User: A tryptophan sits among the helical residues of this site on PhaE, a poly(3-hydroxyalkanoate) polymerase subunit. What suits a minibinder here?

Target: MPRLSAPPDRFSQNWLQSLDGRTSIAQVMRERWQQFTDDLGGSDRLSYAQRSLVERALWLEYWMQQQEQALAAGGDFDVGKWTQAANSLQGICAKLGLERQARDVPDLADYLKAKAAQ

Starting binder: LSRKILLLILKNLKGSGPKMKKPFKQFRNAFLKNFKFNEKSYTKNLNKAEEIVKDGDDKDIDDVASYMFDIIQ

Folding the sequences together gives this model.
């Protein structure tokens, strides 16, 4: 039966399983799935809901990368939609327990002075 | 997320002209949450960065892109 040659234009359940495994994009996405779920203790230890969230996170990353590529090529770019995707991705990571501890940033004025002295 | 993409996003935001404030705030808030910065420290510095992007030349915007790239490493 025919399978998808690329991730779909809109998120759909089981899109990752629907990819044609012969394509390089399917190999990349399935490698990212493995890395992501390994960070969570392996896919066998995840609930259905957690696996669904990981699948959605991977789709959001792909979609954002497509928007970034369009921007780099001089095409249309909607920073609002890109930012909404980033927030959704962060929300998924938070629900999966992948948050970092808060950290300070360097002072911008000091950073710029240091950069100018180089 | 590459330094080049950050630079292009900042130039896209500057292209909003007088309407840049809201999309810039949305953009910086996404970074705050995604990279878990101290809110006070980050917001203070990104308010300064917004003024530079708004009023600055290409070199100034390039420097802000470098700053943002470095803090997310």
């Amino acid at each position: 039966m025919p399978r998808l040659s690329a991730p779909p234009d809109r998120f759909s359940q089981n899109w990752l399983q629907s990819l044609d495994g012969r394509t390089s994009i399917a190999q990349v996405m399935r490698e990212r799935w493995q890395q992501f779920t390994d960070d969570l203790g392996g896919s066998d230890r995840l609930s259905y809901a957690q696996r669904s969230l990981v699948e959605r996170a991977l789709w959001l990353e792909y979609w954002m990368q497509q928007q970034e590529q369009a921007l780099a090529a001089g095409g249309d770019f909607d920073v609002g939609k890109w930012t909404q995707a980033a927030n959704s991705l962060q929300g998924i990571c938070a629900k999966l327990g992948l948050e970092r501890q808060a950290r300070d940033v360097p002072d911008l004025a000091d950073y710029l002075k240091a950069k100018a002295a180089q | 997320l590459s330094r080049k993409i950050l630079l292009l996003i900042l130039k896209n935001l500057k292209g909003s002209g007088p309407k840049m404030k809201k999309p810039f705030k949305q953009f910086r808030n996404a970074f705050l949450k995604n990279f878990k910065f101290n809110e006070k420290s980050y917001t203070k510095n990104l308010n300064k960065a917004e003024e530079i992007v708004k009023d600055g030349d290409d070199k100034d915007i390039d420097d802000v892109a470098s700053y943002m790239f470095d803090i997310i490493q």

Expert: Each variant is compared with the incumbent, the best design so far. All structures and binding outcomes here are computed, not measured.

User: Binder Asp70 touches and hydrogen-bonds to target Tyr111. What does p.Asp70Ile do?

Expert: The modelled interaction gets much weaker, with no reliable placement of the binder. Isoleucine's side chain cannot form that hydrogen bond, a plausible cause.

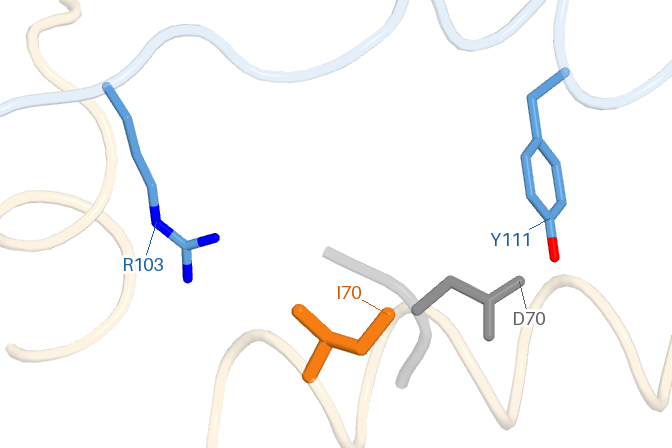
The p.Asp70Ile swap on the earlier pose, old side chain gray and new orange, with target Arg103 and Tyr111 blue. In every panel, a dashed line is a polar contact in that particular model; the description keeps to bonds found in a majority of the models.

User: And p.Lys33Tyr/p.Asp63Ile/p.Asp70Leu? On the target, Lys33 meets Gln90, Asp63 meets Leu112 and Lys115, and Asp70 meets Tyr111.

Expert: Again the modelled interaction is far weaker and the pose uncertain. Losing Asp70 may contribute, but the swaps are not separated.

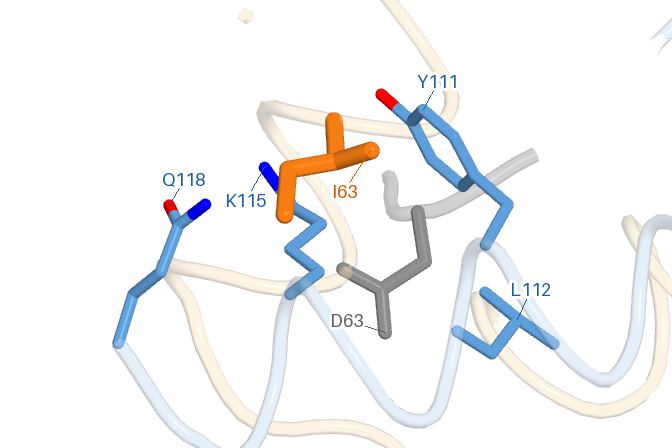
The p.Asp63Ile swap on the earlier pose, near target Leu112 and Lys115.

User: What about p.Lys36Gln/p.Asn45Trp/p.Ile52Trp? Lys36 salt-bridges target Glu99, Asn45 hydrogen-bonds to target Leu108's backbone, and Ile52 grazes target Leu108 and Leu112.

Expert: This gives a much weaker modelled interaction, without a dependable pose. Lost polar contacts or crowding by two tryptophans could be responsible.

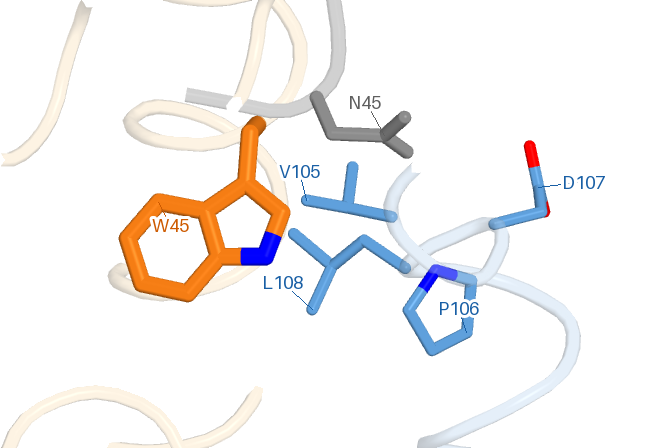
The p.Asn45Trp swap on the earlier pose, beside target Val105 through Leu108.

User: Ser41 touches target Asp104 and hydrogen-bonds to target Val105's backbone. How does p.Ser41Lys fare?

Expert: The modelled interaction gets stronger, making this the incumbent. Lys41 salt-bridges Asp104, and that charge pairing probably helps offset the contacts lost by binder Asn38 and Lys48.

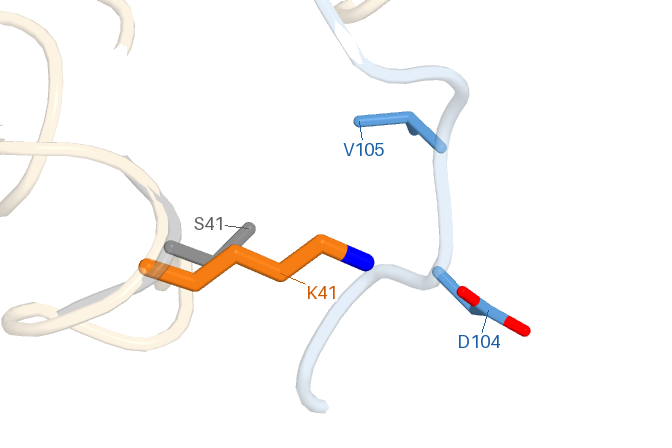
The p.Ser41Lys swap with target Asp104 and Val105.

User: What of p.Gln26Asp/p.Asn34Leu/p.Phe37Leu? Gln26 skims target Gly80 and Thr83, Asn34 touches target Gln90, and Phe37 rests against target Arg103 and Val105.

Expert: Together they strengthen the modelled interaction, and all carry forward. Leu34, in the second helix, adds target Leu89, while Leu37 keeps Arg103 and Asp26 stays peripheral. The leucine pairing may help, though no swap is isolated.

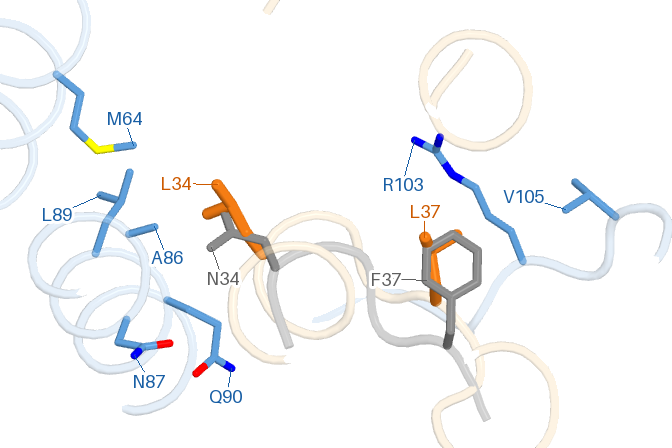
The p.Asn34Leu/p.Phe37Leu swaps with target Leu89, Gln90 and Arg103.

User: With Leu37 against target Arg103 and Asp70 bonded to target Tyr111, what follows from p.Leu37Phe/p.Asp70Glu?

Expert: The modelled interaction weakens sharply. The binder shifts, Phe37 finds no lasting contact, and Glu70 only brushes target Arg100 and Tyr111. Glutamate keeps the charge, so length may matter at position 70, although Phe37 could share the blame.

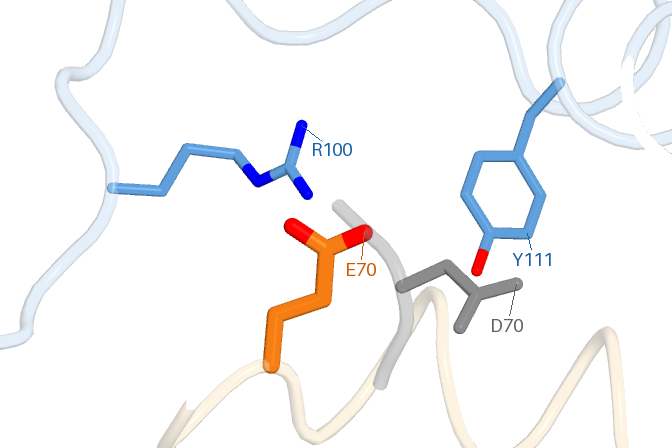
The p.Asp70Glu swap, old binder overlaid on the new pose, with target Arg100 and Tyr111.

User: How about p.Ile9Met/p.Lys36Gly? Ile9 touches target Phe77, while Lys36 now touches target Arg100 and shares a backbone hydrogen bond with target Arg103.

Expert: A stronger modelled interaction makes this the incumbent. Met9, in the first helix, reaches target Glu68, Phe77 and the tryptophan, Trp82. Gly36 keeps the backbone bond, which needs no side chain. Flexible methionine may fit the aromatic patch better, but either swap could contribute.

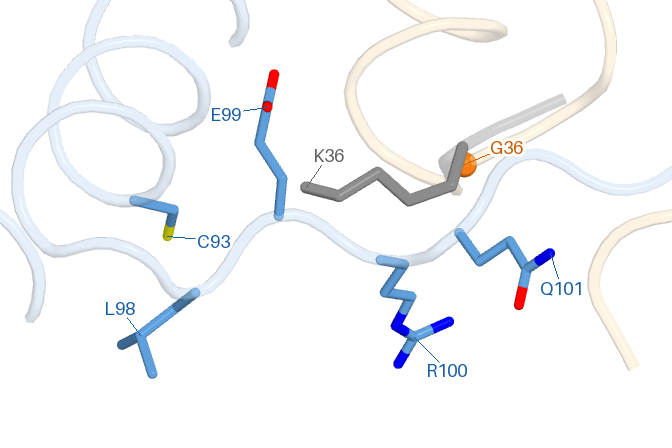
The p.Lys36Gly swap near target Glu99, Arg100 and Gln101.

User: Lys48 now leans on target Leu108, which Ala49 scarcely reaches. What happens with p.Lys48Arg/p.Ala49Lys?

Expert: The modelled interaction becomes far weaker. No trustworthy pose emerges, so contacts cannot explain why.

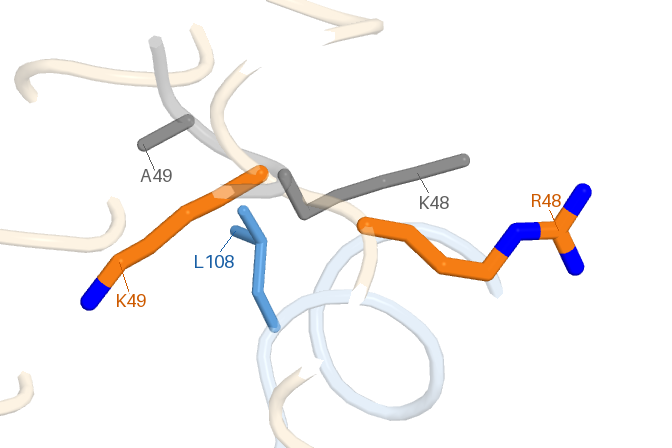
The p.Lys48Arg/p.Ala49Lys swaps on the earlier pose, beside target Leu108.

User: And p.Leu13Phe, where leucine lies against target Val79?

Expert: That weakens the modelled interaction. Phe13 still touches Val79, leaving the cause unclear; perhaps the rigid ring fits less well.

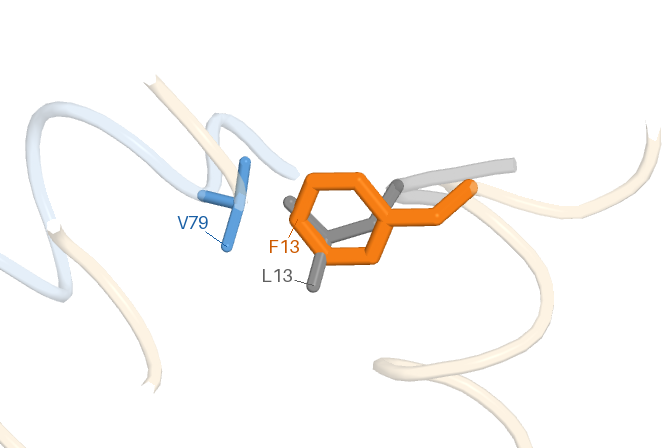
The p.Leu13Phe swap with target Val79.

User: What about p.Leu8Met/p.Met9Ile/p.Asn12Ile? Leu8 covers target Leu71 and Ala72, Met9 spans target Glu68, Phe77 and Trp82, and Asn12 grazes target Phe77 and Val79.

Expert: The modelled interaction comes out much weaker. Met8 retains only Leu71, Ile9 only Phe77, and Ile12 has no consistent partner. Thinner packing along the first helix is the likely cost.

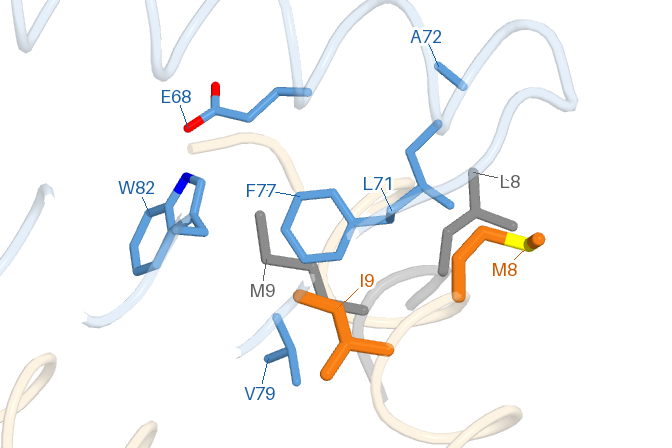
The p.Leu8Met/p.Met9Ile swaps with target Leu71, Ala72, Phe77 and Trp82.

User: Lys33 touches target Gln90. What does p.Lys33Tyr do alone?

Expert: It makes the modelled interaction weaker. Tyr33 still meets Gln90, but binder Leu37 loses target Arg103, suggesting that the ring disturbs nearby packing.

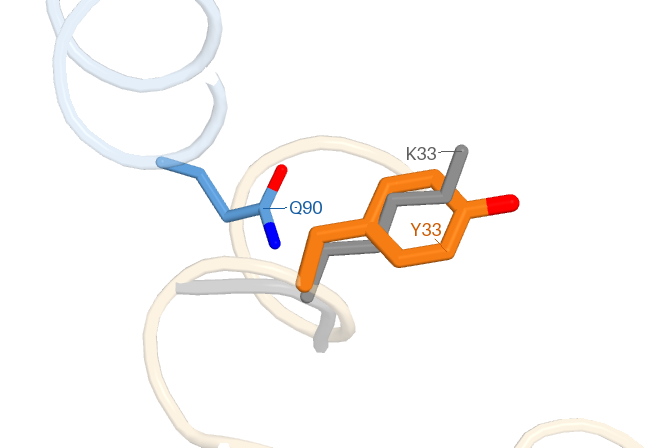
The p.Lys33Tyr swap with target Gln90.

User: Asn38, in a binder loop, hydrogen-bonds to target Asp104 and the backbone of target Arg103. And p.Asn38Asp?

Expert: The modelled interaction is about the same, so the incumbent stays. Asp38 loses those contacts, possibly repelled by Asp104, and binder Gly36 loses its backbone bond. Binder Leu34 gains target Gln90, which may compensate.

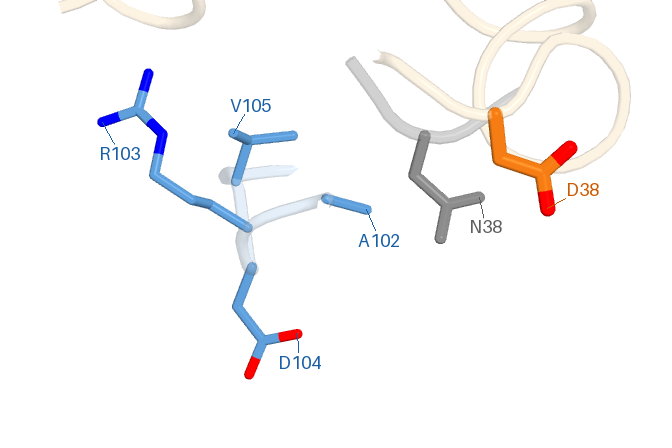
The p.Asn38Asp swap with target Arg103 and Asp104.

User: What of p.Asn38Ser/p.Asn45Gln? Asn38 has those same bonds, while Asn45 touches target Asp107 and Leu108, bonding to the latter's backbone.

Expert: Little changes in the modelled interaction, and neither swap is kept. Gln45 retains the backbone bond and adds a hydrogen bond to Asp107, while binder Ser38 and Gly36 lose their bonds. Gains and losses seem to cancel.

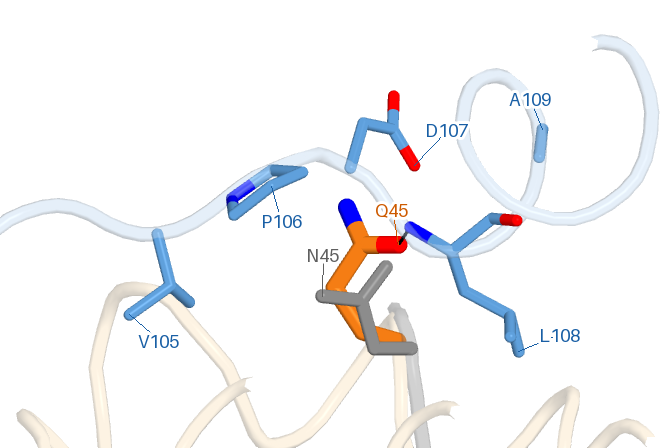
The p.Asn45Gln swap with target Asp107 and Leu108.

User: Binder Ile71 touches target Val105 and Pro106, and its backbone bonds to target Arg103. How does p.Ile71Met compare?

Expert: The modelled interaction holds roughly level, and isoleucine stays. Met71 loses Pro106 but keeps the others, suggesting some tolerance for hydrophobic shape here.

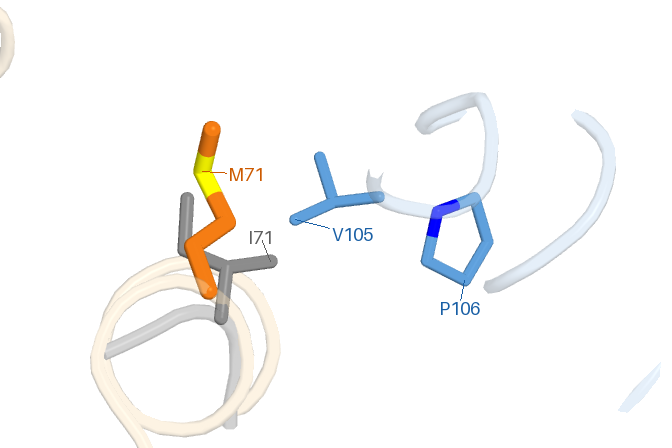
The p.Ile71Met swap with target Val105 and Pro106.

User: Binder Tyr42, in the third helix, currently has no persistent target contact. What does p.Tyr42Gly do?

Expert: The modelled interaction gets stronger, and the swap is kept. Gly42 hardly reaches target Val105, but binder Lys48 trades target Leu108 for a salt bridge with Asp107, and the backbones of binder Ile72 and Gln73 bond to target Arg103. Removing the ring may let neighbouring segments settle.

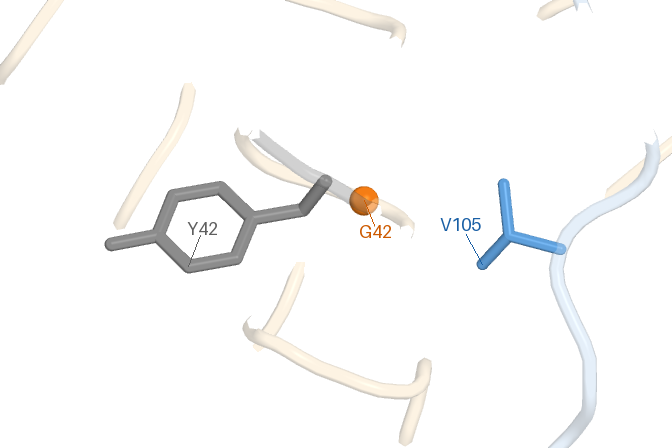
The p.Tyr42Gly swap with target Val105.

User: And p.Lys48Ile, replacing the lysine paired with target Asp107?

Expert: The modelled interaction is essentially unchanged, so lysine remains. Ile48 rests on target Leu108, apparently exchanging a salt bridge for comparable hydrophobic contact.

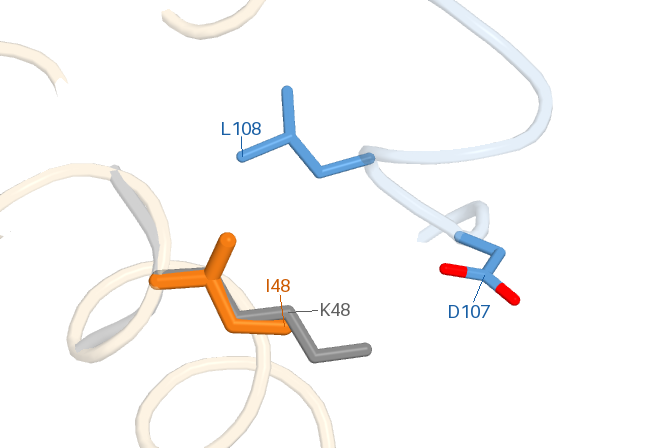
The p.Lys48Ile swap with target Asp107 and Leu108.

User: Which design is best overall?

Expert: The one carrying p.Ile9Met/p.Gln26Asp/p.Asn34Leu/p.Lys36Gly/p.Phe37Leu/p.Ser41Lys/p.Tyr42Gly. Its modelled interaction is far stronger than the starting binder's, and its interface is confidently predicted.

Sequence: LSRKILLLMLKNLKGSGPKMKKPFKDFRNAFLKLFGLNEKKGTKNLNKAEEIVKDGDDKDIDDVASYMFDIIQ

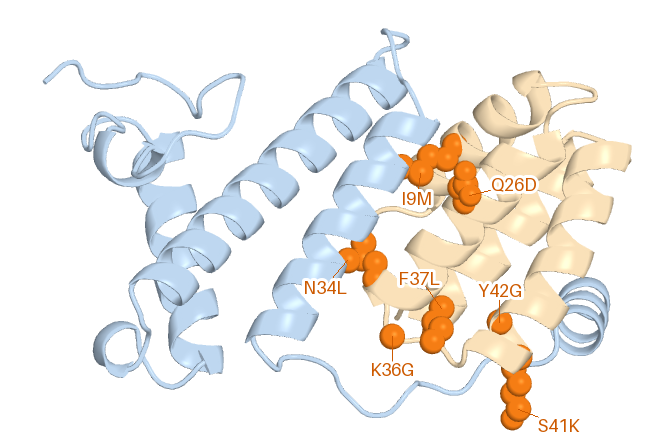
The whole final complex, target pale blue and binder pale orange, with changed side chains as orange spheres.

User: So what does this target want from a binder?

Expert: The predictions favor aliphatic side chains and methionine against the target's helical patch: binder Leu8 on Leu71 and Ala72, Met9 on Phe77 and Trp82, Leu13 on Val79, and Leu34 on Leu89.

Along the target's loop, they favor backbone hydrogen bonds to Arg103, a lysine at binder position 41 facing Asp104, and glycine over tyrosine at 42. An amide at binder position 45 bonds to target Leu108's backbone, while binder Tyr67 and the short, acidic Asp70 hold target Tyr111. Binder positions 38, 48 and 71 tolerate some change.

They argue against replacing Asp70 or putting aromatic rings at binder positions 13 and 33. Paired tryptophans at 45 and 52, and arginine at 48 with lysine at 49, also look unfavorable, though that evidence comes only from combined swaps.